# Mutating a helical minibinder against a helix-turn-helix protein

The binder covered a mostly helical surface on its target, a helix-turn-helix domain-containing protein from Betaproteobacteria. Methionine, leucine and alanine side chains formed a nonpolar middle, an isoleucine and a phenylalanine extended it along a late helix, and charged residues lined the edges.

Target sequence: MPTLAKPTPTTFGRRLREARLMAALTQEKLGVAIGLDEGTATVRIGRYETGVHEPSHSVIERLAEVLGVLPPFFHCRDDDLAEVILAWSKLTPANRFQITEFVRSLPVEQRRSS

Starting binder, 78 residues: SYKKLLEALGILKNALKEMFSKRSAAAKADLAESKSEKTRKSIKEVIKESEEYAQRLVDSIERKEREAAKKLAEAEAS

Predicted complex (target, then binder):
């Protein structure tokens, strides 16, 4: 693990950091992109990532839009499912069809998690 | 079918690699244009952390690919 980063205690905070890293955005740039003041952007995003503050639903939607992830990613505790959700947002319609066809061929108990 | 699983894993892996490549390129362009030492340091840090995270995701999928390939070989051998 990087020495400057460590796991947060909340699922939301951890997933937010992961989505931001996948987008290759600094905390400042992410905060400015969702409409935060440049002077406070880094601190405010940092507080979301460490779990000090919980953002409102409207802020979560803006974060998801800017980061290019589906909102469920932020609340997904399971690392394997989160990986799928992250990739899903970038799949073409044809790829999504292939994935859903494969899933439909599997036992039913796993489908409810989507 | 392990063959379909390998196909699905490949689709997921390629999507993640493509997203990372595009986002990383944009961040590197920002770095090249930045004049502030503080801003340059911040961008360099996020590029490094981003590359490490992307590699962990790719490694995760590649481990699943290796297991699926092993299962496919076992199924075809029997």
């Amino acid at each position: 693990m990087p020495t400057l980063a460590k796991p947060t205690p909340t699922t939301f905070g951890r997933r937010l950091r992961e989505a931001r890293l996948m987008a290759a955005l600094t905390q400042e740039k992410l905060g400015v992109a969702i409409g935060l003041d440049e002077g406070t952007a880094t601190v405010r995003i940092g507080r979301y990532e460490t779990g000090v503050h919980e953002p409102s639903h409207s802020v979560i939607e803006r974060l998801a839009e800017v980061l290019g992830v589906l909102p469920p990613f932020f609340h997904c505790r399971d690392d394997d499912l989160a990986e799928v959700i992250l990739a899903w947002s970038k799949l073409t319609p044809a790829n999504r069809f292939q994935i859903t066809e494969f899933v439909r061929s599997l036992p039913v108990e796993q489908r409810r998690s989507s | 079918s392990y063959k379909k699983l390998l196909e699905a894993l490949g689709i997921l892996k390629n999507a993640l690699k493509e997203m990372f490549s595009k986002r990383s390129a944009a961040a590197k362009a920002d770095l090249a244009e930045s004049k502030s030492e503080k801003t340059r340091k911040s961008i360099k840090e996020v590029i490094k952390e981003s590359e490490e995270y992307a590699q962990r995701l790719v490694d995760s999928i590649e481990r699943k690919e290796r297991e699926a390939a092993k299962k496919l070989a076992e199924a075809e051998a029997s």

In the starting model, the binder's first helix ran from target F102, past target L86 and M22, to target K29. Its second helix returned over target L21 toward target E83. All structures and binding changes described here came from computational prediction, with no laboratory measurement.

## Candidate 1: E52K and K64M

Both mutations fell on the binder's second helix, where E52 had no lasting target contact and K64 formed salt bridges with target D80 and E83. The pair was predicted to weaken binding greatly.

The variant could not be placed reliably on the target. Removing a positive charge beside two acidic residues may have hurt, but the charge reversal at position 52 could also have been responsible. The starting design was kept.

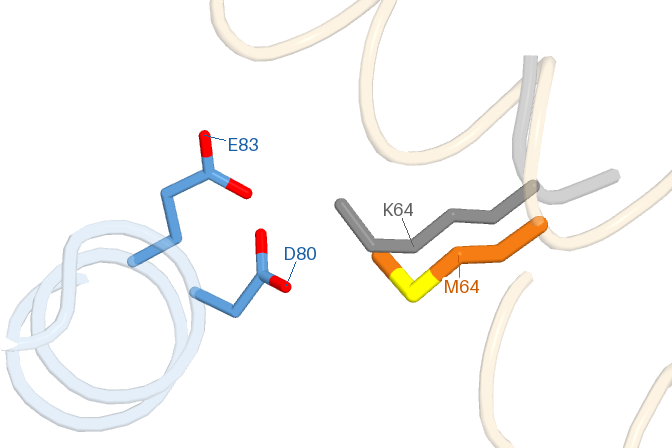
K64M beside target D80 and E83, with the old side chain in gray, the new one in orange and target residues in blue. Throughout, dashed lines are the polar contacts of just the one model drawn; the discussion ignores those that don't recur across predictions.

## Candidate 2: S60H

Binder S60, on the second helix, made a hydrogen bond to target E83. Changing it to histidine gave a large predicted loss, and the mutation was dropped.

No dependable binding arrangement emerged. Perhaps the larger ring was hard to accommodate in this particular design, where binder K64 also engaged target E83.

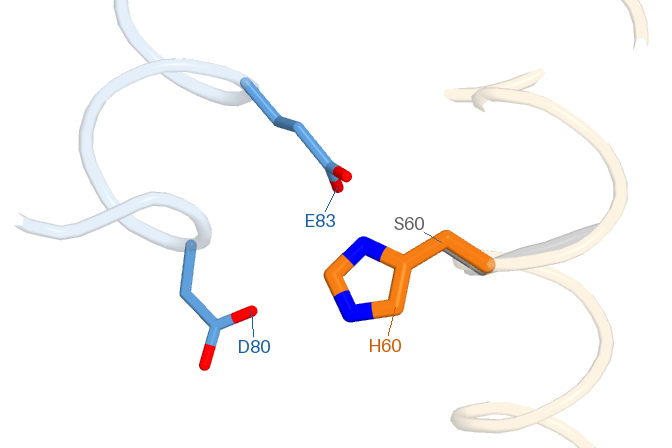
S60H with target D80 and E83.

## Candidate 3: L5E and K64G

Binder L5, early in the first helix, rested against target F102, while binder K64 paired with target D80 and E83. With both mutated, predicted affinity increased sharply, and this became the best design so far.

E5 still lay against target F102, presumably through the nonpolar stem of its side chain. G64 made no steady contact, and binder S60 lost its hydrogen bond to target E83. The salt bridges were evidently dispensable here, but the contacts did not explain the gain, and neither mutation could be credited alone.

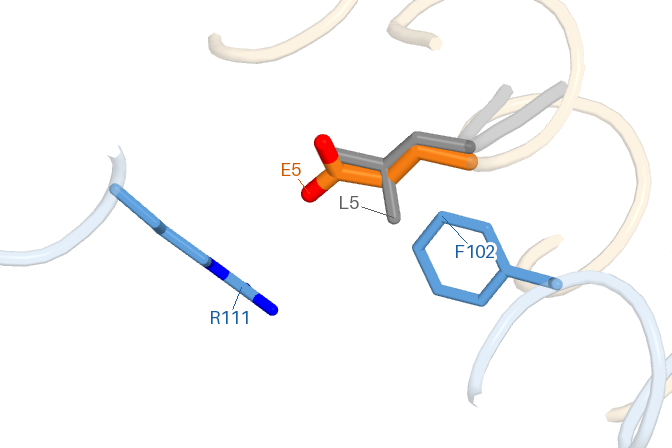
L5E with target F102 and R111.

## Candidate 4: A8G and R23G

On the first helix, binder A8 touched target F102. Binder R23 lay against target A23 and hydrogen-bonded to the backbone of target V66 and L67. With glycine at both positions, the modelled interface deteriorated badly.

G8 had no consistent contact, and G23 only grazed target M22, A23 and A24. Binder L57 gained contact with target E83, but binder A15, L16 and S50 each lost some packing. Glycine removes the side chain and tends to destabilize helices, and either effect could have contributed.

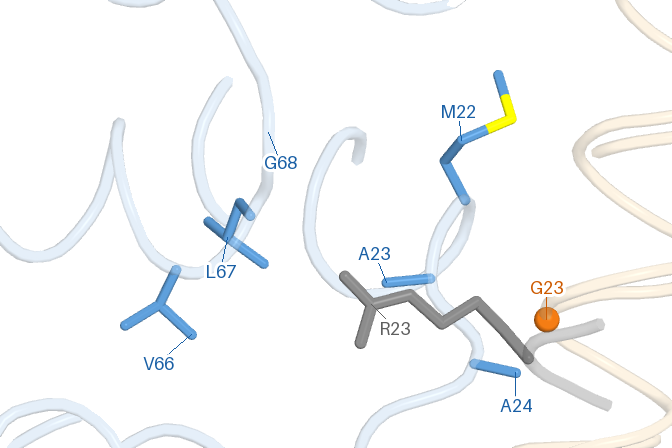
R23G near target M22, A23, A24, V66, L67 and G68.

## Candidate 5: L16W

Binder L16 sat midway along the first helix, among target M22, L86 and A87. The predicted effect of tryptophan there was strongly negative.

The prediction did not settle on a trustworthy complex. A likely reading was that this nonpolar patch suited leucine and had too little room for a rigid double ring.

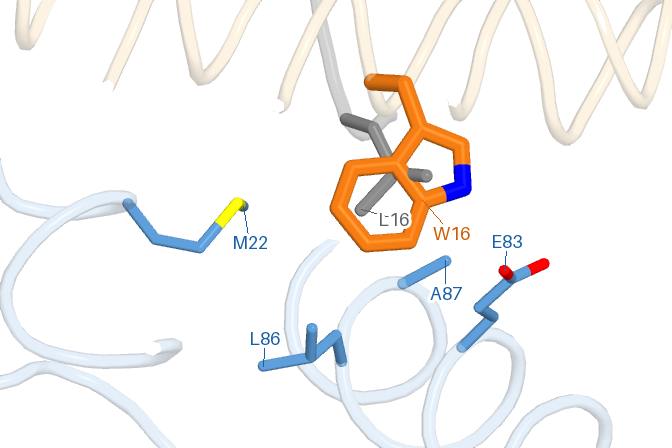
L16W among target M22, E83, L86 and A87.

## Candidate 6: E5D and R56H

Binder E5 contacted target F102, and binder R56, on the second helix, touched target P2. Shortening the acid and exchanging the arginine for histidine decreased predicted affinity steeply.

The binder's position was too uncertain to assign new contacts. Aspartate offers less nonpolar surface than glutamate and is less comfortable in a helix, although its effect could not be separated from that of R56H.

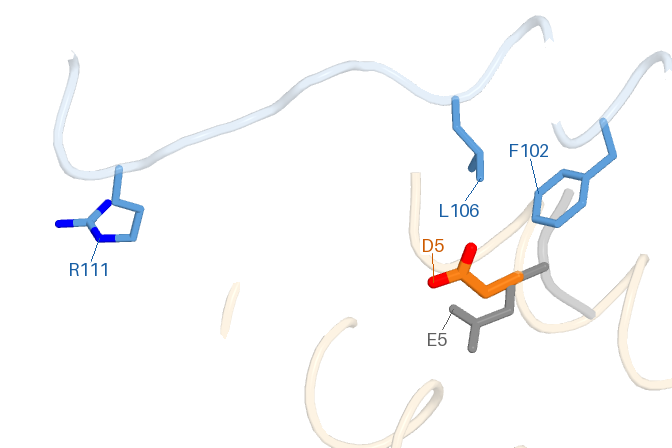
E5D with target F102, L106 and R111.

## Candidate 7: A8I

This single mutation enlarged binder A8, whose methyl group met target F102. It was predicted to weaken binding substantially.

I8 reached target Q98, I99 and F102, and binder L57 picked up target E83. However, binder I11 and L12 both lost target I99, and binder A15 lost target A87. The branched side chain probably propped the first helix away from the surface, gaining contacts at its neighbours' expense.

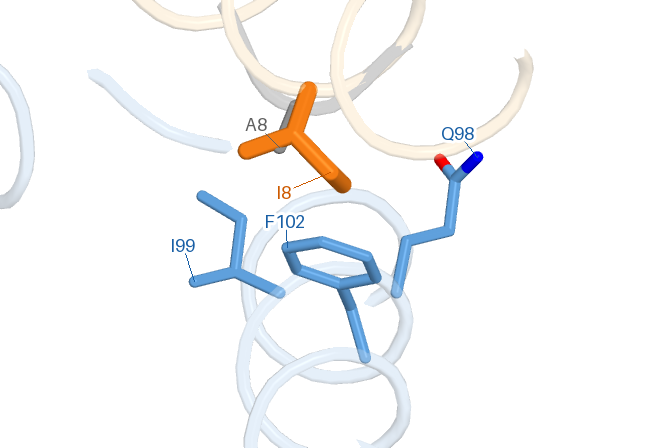
A8I with target Q98, I99 and F102.

## Candidate 8: M19S

Binder M19, on the first helix, lay across target M22, L86 and K90. Serine in its place produced a predicted gain, so M19S joined L5E and K64G in the best design so far.

S19 touched only target K90. Binder A15 moved from target A87 to K90, and binder S60 regained its hydrogen bond to target E83. Meanwhile, binder R23 lost its bond to the target L67 backbone, and binder I61 left target E83. A smaller residue may have let the helices settle more favorably, though these mixed changes gave no clear cause.

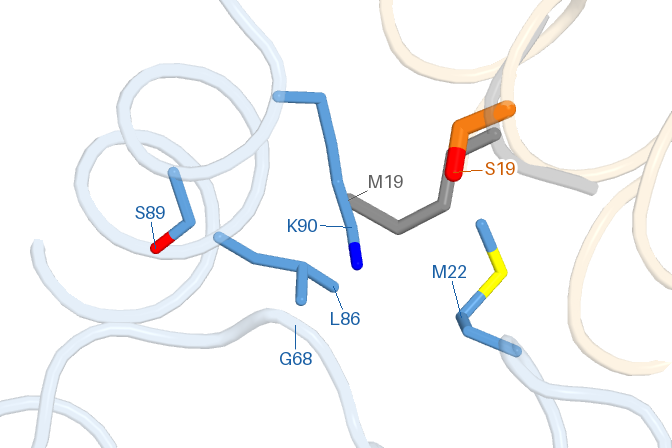
M19S with target M22, G68, L86, S89 and K90.

## Candidate 9: A8Q and A15L

Two alanines on the binder's first helix were enlarged, A8 against target F102 and A15 against target K90. The result was a large predicted loss.

There was no reliable complex to inspect. Crowding at position 8 would fit the earlier A8I result, but leucine at position 15 might also have obstructed the helix's approach.

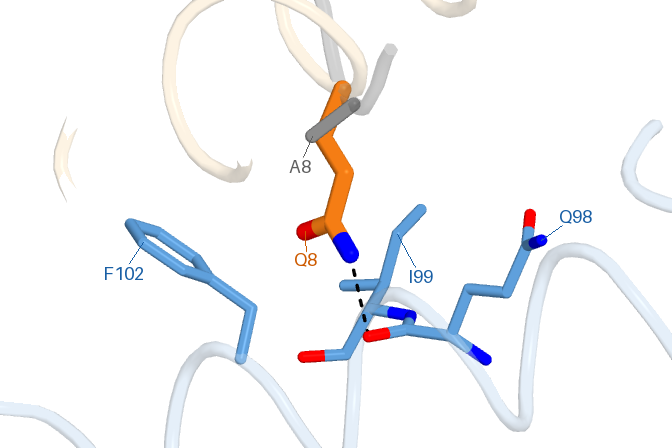
A8Q beside target Q98, I99 and F102.

## Candidate 10: D30L

Binder D30, toward the far end of the first helix, formed a salt bridge with target K29. When it became leucine, predicted affinity decreased sharply.

The variant found no convincing placement. Leucine resembles aspartate in shape but has no charge to offer a lysine, so this single mutation suggested that the ion pair helped hold that end of the interface.

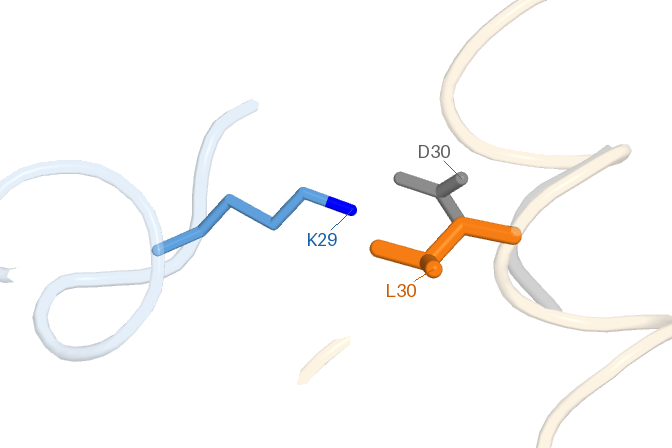
D30L and target K29, with the variant laid onto the earlier design's pose.

## Candidate 11: A8Y and Y53K

Binder A8 faced target F102, while binder Y53, on the second helix, spread over target E18, L21 and M22. Together, the two mutations had a strongly negative predicted effect.

How this variant would sit remained unresolved. Tyrosine was probably too large for position 8, and lysine, although able in principle to pair with target E18, lacked the broad ring of Y53. Either change might have been enough.

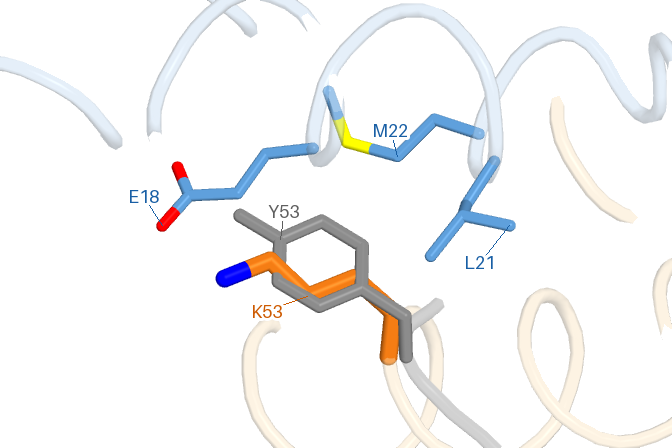
Y53K with target E18, L21 and M22.

## Candidate 12: A75E

Binder A75 lay near the end of the second helix and had no regular contact with the target. Glutamate there left predicted binding essentially unchanged, and it was not carried forward.

E75 made no steady contact either, as would be expected for a position away from the interface.

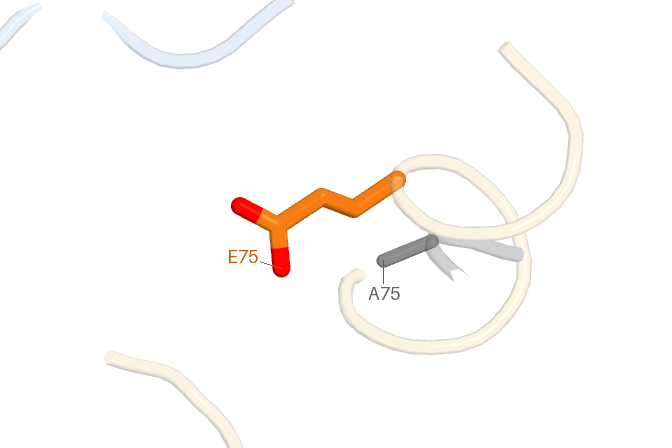
A75E, with no target residue close enough to be drawn.

## Candidate 13: S24A and L57Y

Binder S24, on the first helix, only brushed target A24, whereas binder L57, on the second, contacted target M22 and E83. The modelled interface deteriorated greatly with this pair.

The new alanine remained marginal. Y57 kept the leucine's partners, reached target L86 and hydrogen-bonded to target E18, and binder R23, E49 and A54 also gained contacts. Yet binder L16, F20 and Y53 all lost their packing against target M22. The tyrosine may have disrupted that nonpolar cluster, although a contribution from S24A could not be excluded.

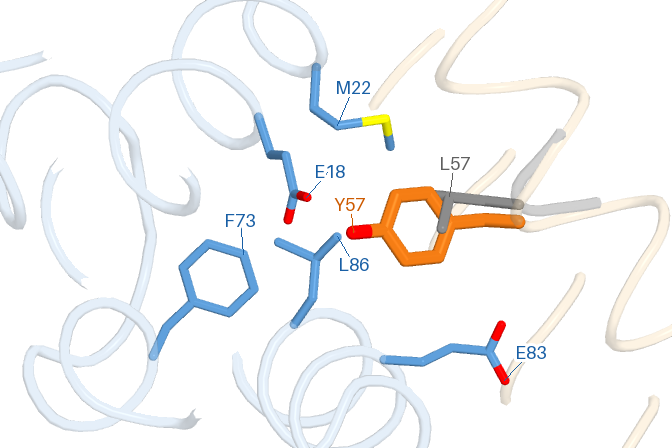
L57Y among target E18, M22, F73, E83 and L86.

## Candidate 14: E5S and Y53R

These mutations replaced binder E5, next to target F102, and binder Y53, which covered target E18, L21 and M22. They were predicted to weaken binding by a wide margin.

S5 still touched target F102, but the binder shifted. R53 formed salt bridges with target E18 and E83, contacted target D79 and came near the like charge of target R15. Along the first helix, binder K4 lost target F102 and binder L12 lost target A87, while other contacts formed. Arginine plausibly drew the binder toward acidic partners at the cost of its nonpolar fit, though E5S may have shared the blame.

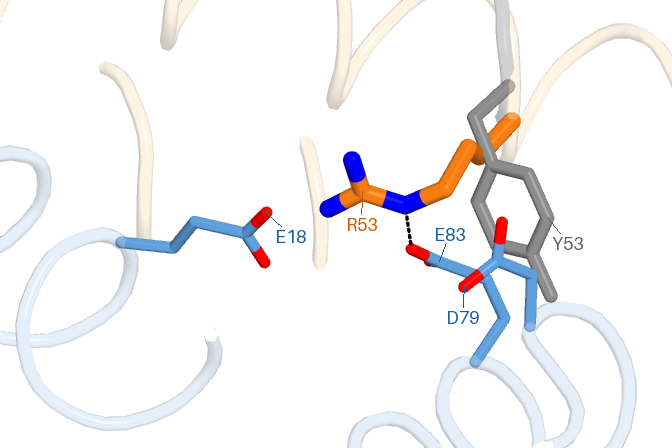
Y53R with target E18, D79 and E83, the old binder laid onto the new pose.

## Candidate 15: R23Y

In the best design so far, binder R23 leaned on target A23 and hydrogen-bonded to the backbone of target V66. Tyrosine there brought a large predicted loss.

Y23 kept the contact with target A23 but made no backbone hydrogen bond. Binder L57 also lost target M22, while binder E49 and Y53 gained packing. Arginine's long reach and hydrogen-bond donors suit an exposed backbone carbonyl, and packing alone seemed a poor substitute.

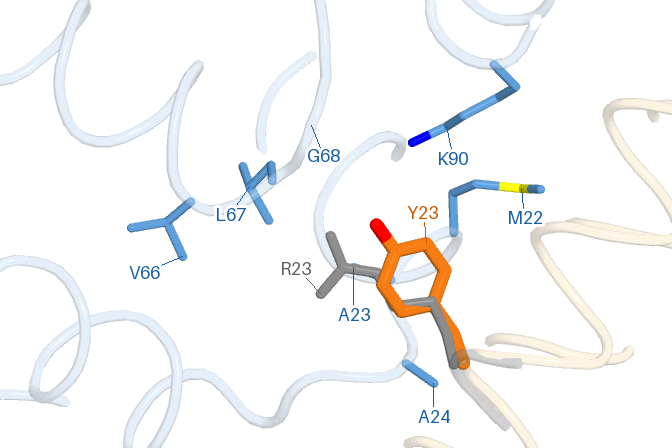
R23Y with target M22, A23, A24, V66, L67, G68 and K90.

## Candidate 16: I11F and D30Y

On the first helix, binder I11 nestled against target N95, Q98 and I99, and binder D30 paired with target K29. With aromatic residues at both sites, predicted affinity decreased greatly.

F11 kept the same partners, while Y30 lay against target K29 without a salt bridge. Losing the charge pair was a likely cause, in line with D30L, but phenylalanine might also have fitted less well than isoleucine.

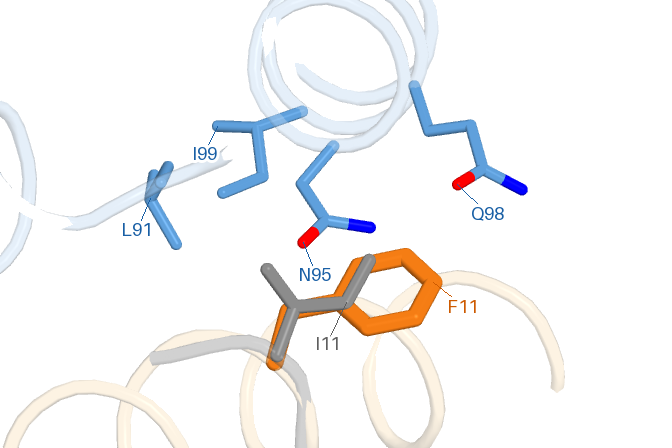
I11F with target L91, N95, Q98 and I99.

## Candidate 17: A15Y and D30Y

Tyrosines replaced binder A15, which touched target K90, and binder D30, the salt-bridge partner of target K29. The predicted effect was heavily negative.

No bound arrangement could be trusted. Because the earlier replacements of D30 had also accompanied large losses, this candidate could not show how much the extra bulk at position 15 mattered.

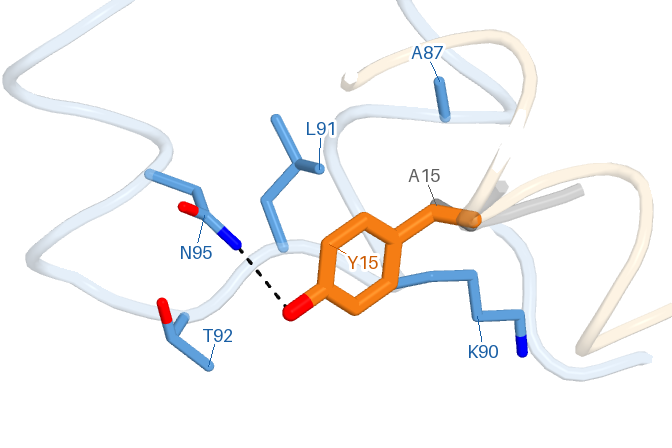
A15Y near target A87, K90, L91, T92 and N95.

## Candidate 18: S60H

Binder S60, hydrogen-bonded to target E83, was changed to histidine as in candidate 2, now alongside L5E, M19S and K64G. Predicted affinity stayed about level, and serine was retained.

H60 preserved the hydrogen bond and touched target P2. Binder R23 recovered its bond to the target L67 backbone, and binder I61 returned to target E83, with no net benefit. The mutation's effect thus depended on the surrounding sequence. Removing nearby K64 may have made room, but that was not tested separately.

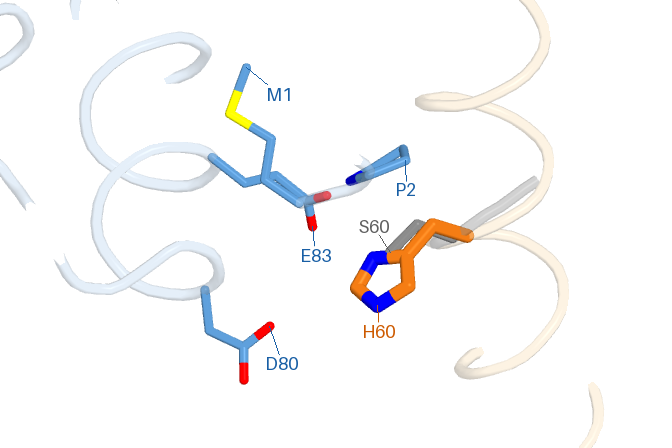
S60H with target M1, P2, D80 and E83.

## The resulting design and what this target favored

The best design overall was candidate 8, carrying L5E, M19S and K64G. It was predicted to bind far more strongly than the start, and its interface was modelled with confidence.

Final sequence: SYKKELEALGILKNALKESFSKRSAAAKADLAESKSEKTRKSIKEVIKESEEYAQRLVDSIERGEREAAKKLAEAEAS

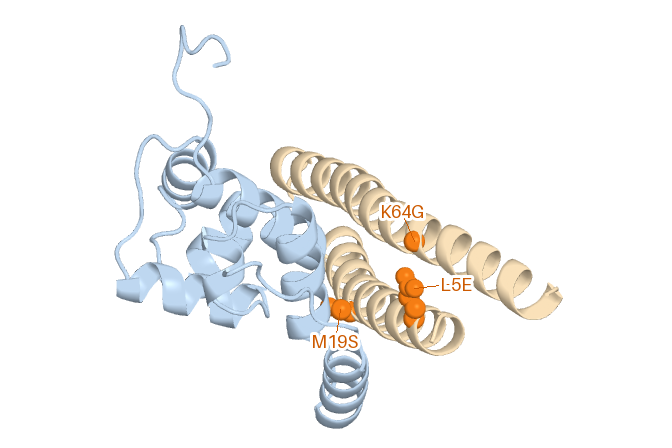
The whole final complex, with the target in pale blue, the binder in pale orange and side chains that differ from the start as orange spheres.

The predictions favored a closely fitted nonpolar core, with binder L16, F20, Y53 and L57 around target M22, and binder I11 and L12 against target I99. Leucine was preferred to tryptophan at position 16. Paired mutations also pointed, less firmly, to an aromatic ring at 53 and aliphatic side chains at 11 and 57. Small residues were favored beside this core: alanine at binder position 8, serine at 19 and, more tentatively, alanine at 15.

Among polar contacts, the predictions favored keeping binder R23 for the target backbone at V66, and an acid at binder position 30 for target K29. Glutamate at binder position 5 and glycine at 64 were supported only as a pair, while position 60 accepted serine or histidine in the final background. The changes to avoid were added bulk on the contact face, a positive charge in place of binder Y53, and removal of the R23 or D30 interactions. Extra contacts from a larger side chain brought no predicted benefit when its neighbours lost theirs.